The target was the tRNA threonylcarbamoyladenosine biosynthesis protein TsaE from Candidatus Kaiserbacteria.

Target sequence: MIYHTKTADDWQDVASQIIEALPKRDGATVLALKGTLGAGKTTCTQSIARVLGVTERVVSPTFVLMQLYDAKHAEFDRLVHIDAYRIEDIEEASVLRLDEYLANPRTLMVVEWPENLEGILPEDNISISIAIEDDGRSITVTQ

Starting minibinder: GKEPIEVPRRAVADAIFDAIQDLAARNAGKRQVFELMLGEDNGQLVYTLRLTVEDGVEEIEFRVQ

Modelled complex:
Amino acid sequence: MIYHTKTADDWQDVASQIIEALPKRDGATVLALKGTLGAGKTTCTQSIARVLGVTERVVSPTFVLMQLYDAKHAEFDRLVHIDAYRIEDIEEASVLRLDEYLANPRTLMVVEWPENLEGILPEDNISISIAIEDDGRSITVTQ
Amino acid sequence: GKEPIEVPRRAVADAIFDAIQDLAARNAGKRQVFELMLGEDNGQLVYTLRLTVEDGVEEIEFRVQ
């Protein structure tokens, strides 16, 4: 699936469609957000969080590794947001204890900079690639 | 607040996870936001675990040996 956004309302509509189309999993659903710095990964995360009923401000400062939120959604009751930008090796990633969150099918995990967690994330993760266009973004979702 | 916890590097993941579980249990029934932050103090690696609930904020600092 390929989506396009130009406005904040577009982001909310795209996030709703992505969440609605998610397949059922025996464990957590992992969204691996890819794109250059400034492409819109955090905006995408914020829109997803709103779909899940997360009312707290979702931010992605460079030194926050992981955030855990209670969600209010039919399929998910927890949002795990990871920004792996500053993770340099697998030992640093072990601090997150990802396996504990990945076992719960009611968890949605959103990972920014998933390239830094290669080999740790489930192979059935869903790739979301965000690219800059002249007047917006293209969002490519690959299962 | 709480005093910082000195922890060996090999134990820090377990210490943070146990703290998350303990804080979650002590605040059962409240809406909870956990944040795990990475920082440094005079060359020492520091993790800060923050729990925000409706009526307060709790922080635990883990200083890696």

All structures and binding outcomes described here were computed, not measured.

The first variant combined V12L, Q32Y and F34W in the binder and scored below the starting design, which remained the incumbent (the best design so far). In the binder's first helix, L12 made firmer contact with target V95 than valine had. On its second strand, W34 preserved both the backbone pairing and the side-chain contact with target L68. The evident loss was in the preceding loop, where Q32 had made a backbone hydrogen bond to target D70 and Y32 only grazed that area. This may have outweighed the added hydrophobic contact.

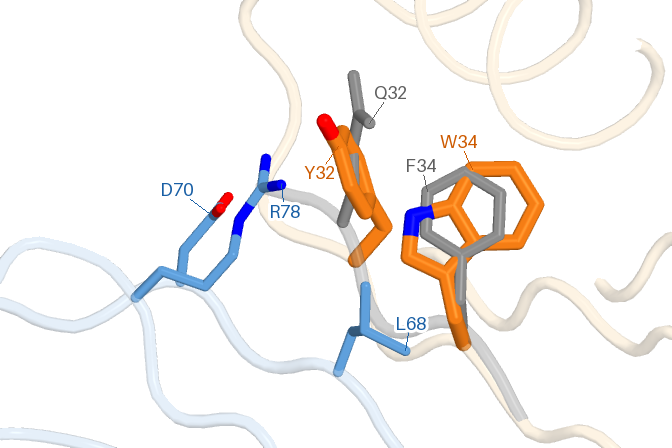
Binder edits F34W and Q32Y near target L68, D70 and R78, with old side chains in gray, new ones in orange and target residues in blue. The close-ups each come from a single predicted structure, whose polar contacts are dashed; a bond that most other predictions lack is treated as absent in the text.

With K30L and L36K, the modelled interface deteriorated sharply. The binder could no longer be placed reliably on the target. Its loop residue K30 had only brushed target D70, whereas L36 on the second strand had formed backbone hydrogen bonds with target L65 and M66. Putting a charge into these nonpolar surroundings was the likelier problem, since lysine is costly to shield from water.

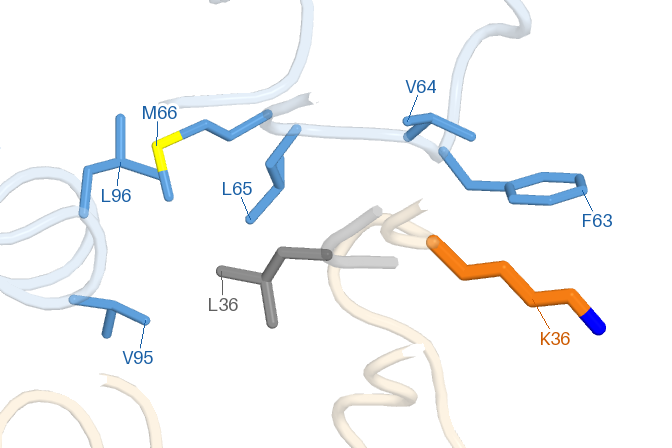
Binder edit L36K, overlaid on the incumbent's pose, with target F63, V64, L65, M66, V95 and L96.

A variant carrying A13W, F34M and L36Y underperformed badly in silico. No dependable binding mode emerged. In the incumbent, the small helix residue A13 sat against target V95 and R97, while F34 and L36 paired with the target's strand. Tryptophan and tyrosine may have been too bulky for their sites, and methionine offered no flat ring to target L68, but the three effects could not be separated.

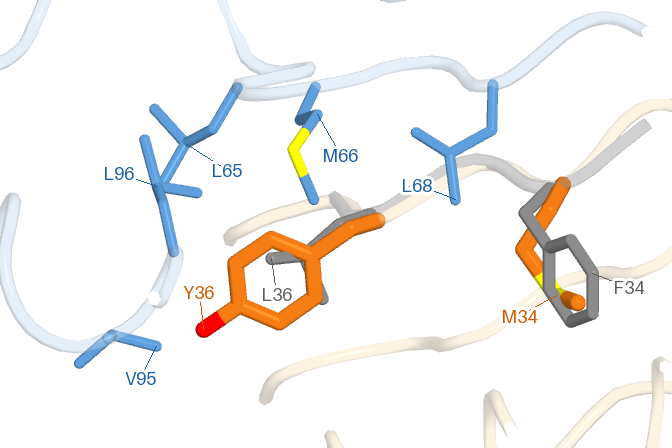
Binder edits L36Y and F34M with target L65, M66, L68, V95 and L96.

A13R, F17E and L38F together were far inferior by the score. The binder's position was again uncertain. Its F17 had lain against target R97 and E100, and L38 had touched target L65 while bonding to the backbone of F63. The helix edits could have brought like charges together, binder R13 near target R97 and binder E17 near target E100, although no reliable structure was available to confirm this.

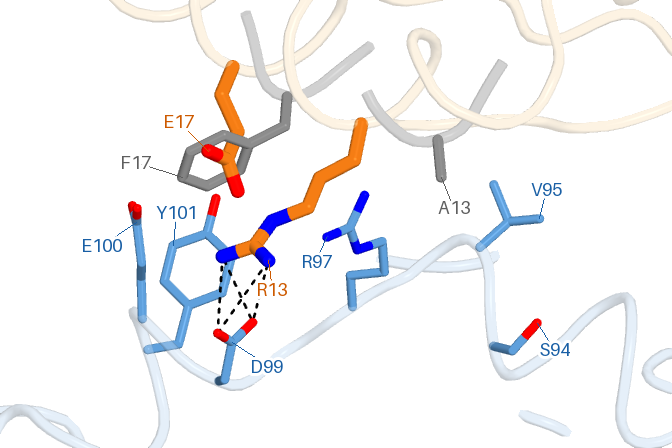
Binder edits A13R and F17E with target S94, V95, R97, D99, E100 and Y101.

The variant with A11E and Q32R outperformed the starting design in silico and became the incumbent. Helix position 11 had no lasting contact with the target as either residue. R32 retained the backbone hydrogen bond to target D70 and added a salt bridge to its carboxylate, which neutral glutamine could not form. That charge pair was the most plausible source of the gain, even though binder R31 gave up its hydrogen bond to the D70 backbone.

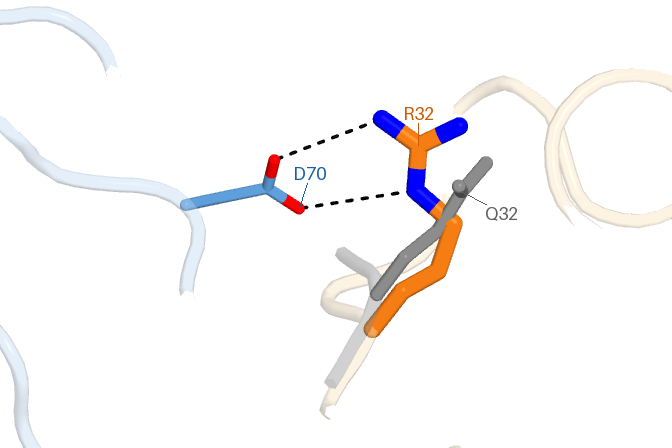
Binder edit Q32R beside target D70.

F17I with R32S was expected to reduce affinity, and neither edit was kept. Binder I17 still rested against target R97 and E100, as phenylalanine had. S32, short and uncharged, lost both the salt bridge and the backbone hydrogen bond to target D70. The contacts therefore pointed to position 32, without excluding a cost from losing the ring at 17.

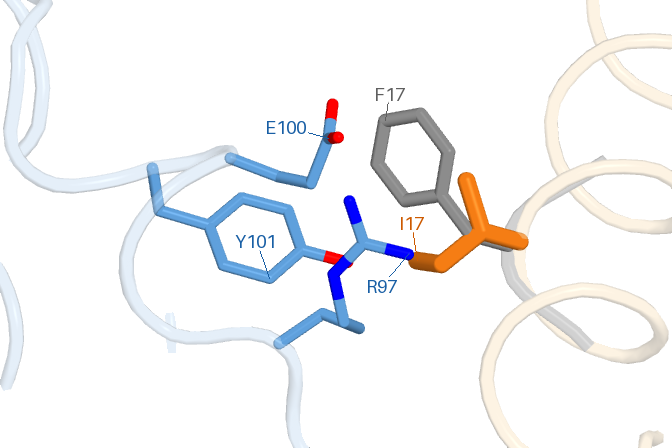
Binder edit F17I with target R97, E100 and Y101.

Pairing A13E with L36Y gave a variant that scored far below the incumbent. The prediction did not settle on a trustworthy complex. Binder L36 had been touching target M66 as well as pairing with its strand, and A13 had fitted against target V95 and R97. Glutamate might have complemented R97 in charge, yet the combination may simply have needed too much room. Both variants containing Y36 had also enlarged residue 13, so neither position could be blamed alone.

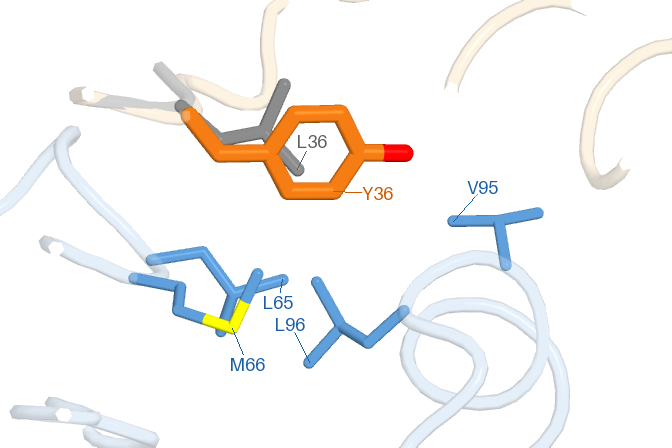
Binder edit L36Y with target L65, M66, V95 and L96.

The modelled interface improved with R26A and L36I, and this variant took over as the incumbent. Helix position 26 made no consistent target contact before or after. I36 maintained the backbone bonds to target L65 and M66, while its side-chain contact shifted from M66 to L96. Binder Y47 meanwhile lost contact with target L65. Isoleucine branches close to the backbone and favors strands, so it may have both steadied the pairing and fitted the hydrophobic surface better.

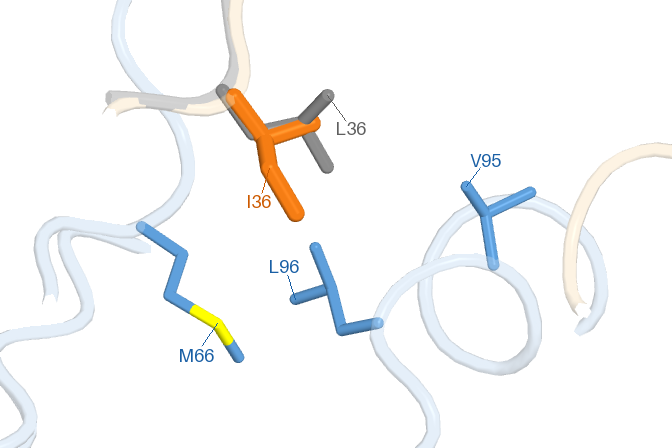
Binder edit L36I with target M66, V95 and L96.

The D14N and Y47F variant was inferior by the score. In the binder's helix, D14 had formed a salt bridge with target R97, and asparagine reduced this to a hydrogen bond. On the third strand, F47 touched target V95 just as tyrosine had. Losing the charge attraction was the more visible explanation, though the missing hydroxyl could also have mattered.

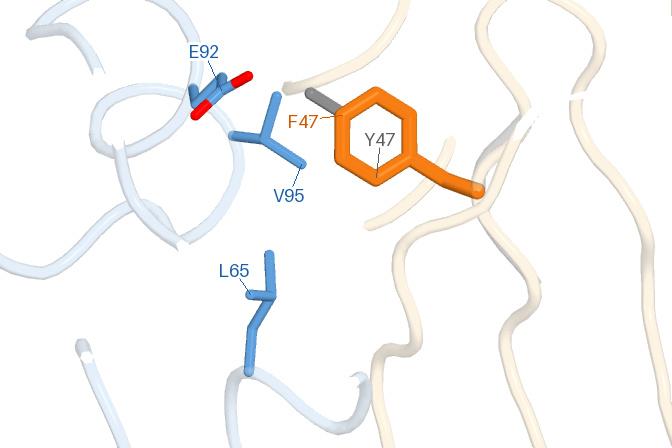
Binder edit Y47F with target L65, E92 and V95.

D14A together with I20P was expected to reduce affinity greatly. A14 could not form the salt bridge to target R97, and P20 gave up isoleucine's contact with target L68. Proline also lacks the backbone NH that a helix needs and may have distorted this one. Binder R32 lost its backbone bond to target D70. New contacts, from binder I16 to target V95 and from binder L38 and Y47 to target E92, did not compensate.

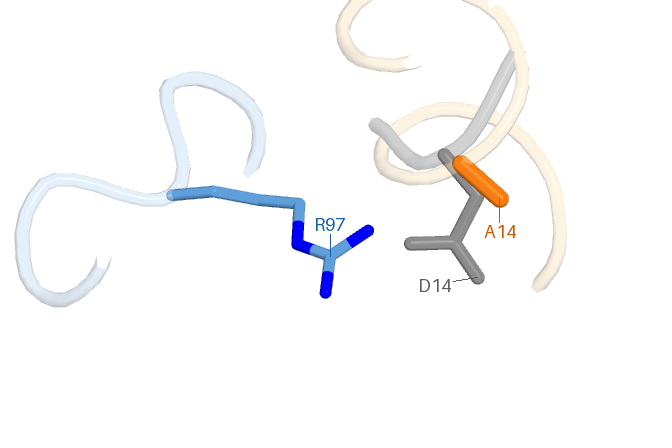
Binder edit D14A beside target R97.

A variant bearing P4T, Q44R and V53T scored above the incumbent and replaced it. Position 4 lay on the binder's first strand and positions 44 and 53 on its third, and none touched the target persistently before or after. Elsewhere, binder R31 was no longer close to the like-charged target K72, while R32 lost its backbone bond to target D70. Less repulsion or a better-formed binder sheet might have helped, but the contacts gave no clear explanation.

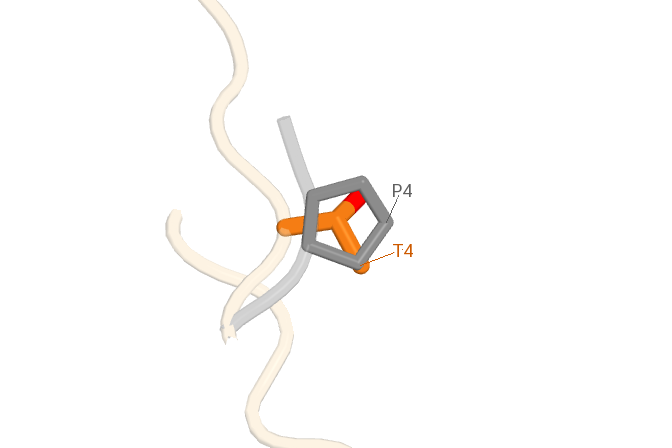
Binder edit P4T, with no target residue near enough to be drawn.

When F34W was combined with E35K, the modelled interface deteriorated markedly. W34 again held the backbone pairing and contact with target L68. Its strand neighbor K35 still lay against target Q67 but lacked the hydrogen bond that glutamate had made. Binder I20 also came away from target L68, and the salt bridge between binder R32 and target D70 disappeared. Despite new contacts from binder L38 and Y47 to target E92, these losses suggested that the larger ring or the reversed charge had unsettled the fit.

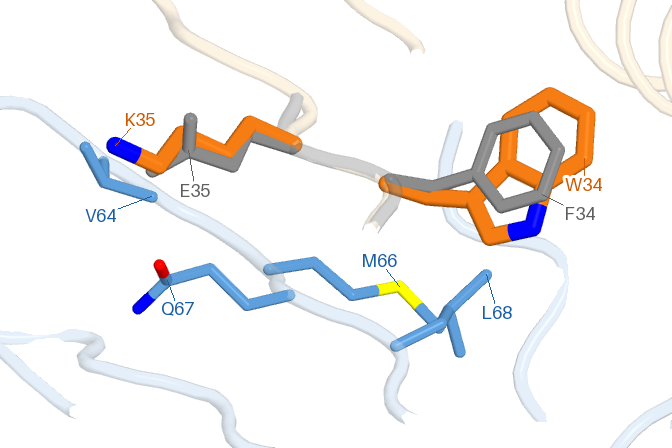
Binder edits F34W and E35K with target V64, M66, Q67 and L68.

R32Q plus E35A underperformed the incumbent by a wide margin in silico. Returning to glutamine removed the salt bridge to target D70, and A35 was too short to hydrogen-bond with target Q67 or do more than skim it. Binder I36 also lost target L96, although I16 reached target V95. Removing both polar interactions probably explained much of the drop.

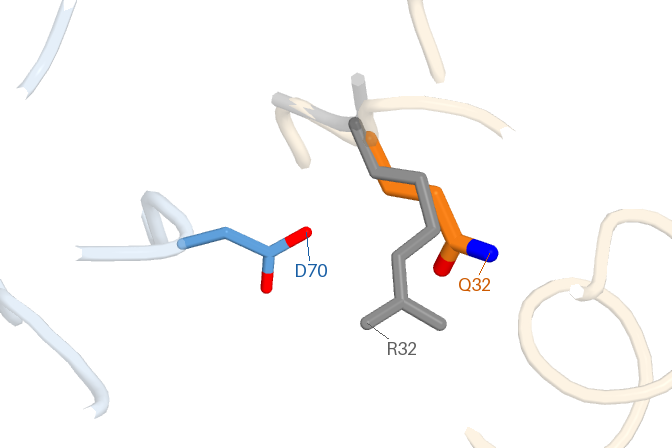
Binder edit R32Q beside target D70.

The variant with F34S and L38I scored well below the incumbent. It yielded no credible placement on the target. Binder F34 and L38 had held the two ends of the strand pairing, with their side chains on target L68 and L65 respectively. Serine removed most of the nonpolar surface at one end, and isoleucine changed the shape at the other. Either could have loosened the strand.

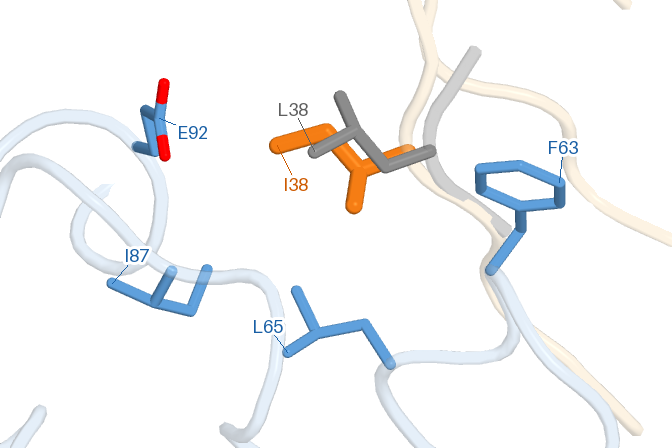
Binder edit L38I with target F63, L65, I87 and E92.

A25R and I36L produced a variant that was inferior by the score. Helix position 25 had no stable target contact in either form. L36 kept the backbone bonds and the contact with target M66, but did not reach target L96 as isoleucine had. This mirrored the earlier L36I result and supported a preference for isoleucine, although each comparison included a second edit.

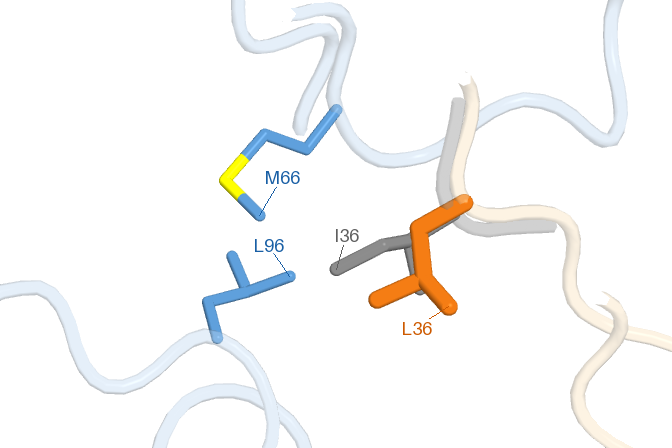
Binder edit I36L with target M66 and L96.

With E35Q and Y47F, the variant was expected to reduce affinity substantially. Binder Q35 still hydrogen-bonded to target Q67 and lay against it, and it additionally touched target V64. F47 stayed on target V95. The contacts thus did not account for the drop. The charge at 35 or the hydroxyl at 47 may have contributed in a way they did not reveal.

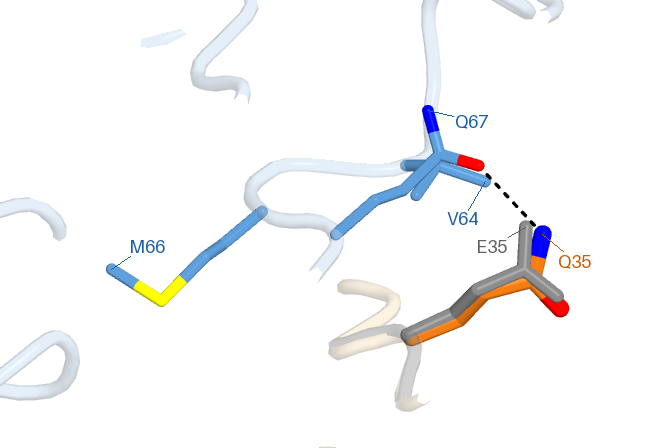
Binder edit E35Q with target V64, M66 and Q67.

The best design overall came from the P4T, Q44R and V53T variant, which also inherited A11E, Q32R, R26A and L36I. It scored far above the starting design, and its interface was predicted with confidence.

Final minibinder: GKETIEVPRREVADAIFDAIQDLAAANAGKRRVFEIMLGEDNGRLVYTLRLTTEDGVEEIEFRVQ

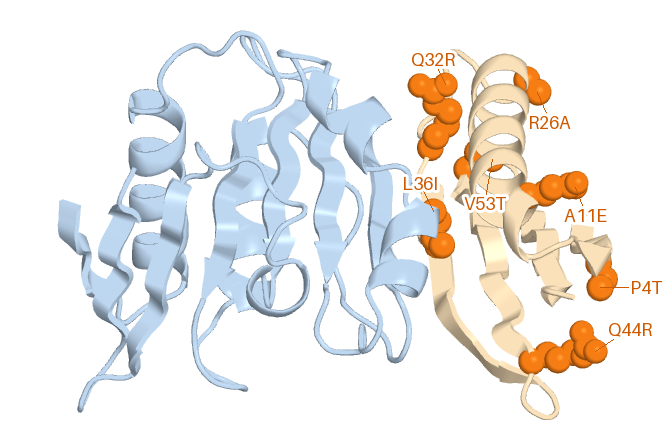
The final complex, with the target in pale blue, the binder in pale orange and side chains that differ from the start as orange spheres.

The predictions favored a binder strand paired backbone to backbone with target F63, L65, M66 and L68, carrying nonpolar side chains of the right shape. These were phenylalanine at 34 against target L68, isoleucine at 36 against M66 and L96, and leucine at 38 against L65. Binder V33 (on target E56 and Y69) and M37 (on F63 and V64) extended this surface but were never varied. Alongside the strand, the binder's helix supplied a small A13 against target V95 and R97, F17 against R97 and E100, and I20 against L68, while Y47 on the third strand also met V95.

The favored polar residues were arginine at binder position 32 for target D70, aspartate at 14 for target R97, and glutamate at 35 for target Q67. The predictions disfavored variants that removed these charges, enlarged residue 13, put lysine or tyrosine at 36, placed proline in the helix, or replaced F17, F34, L38 or Y47. Because every variant carried several edits, these preferences were inferred from combinations, with the most consistent support for R32 and I36.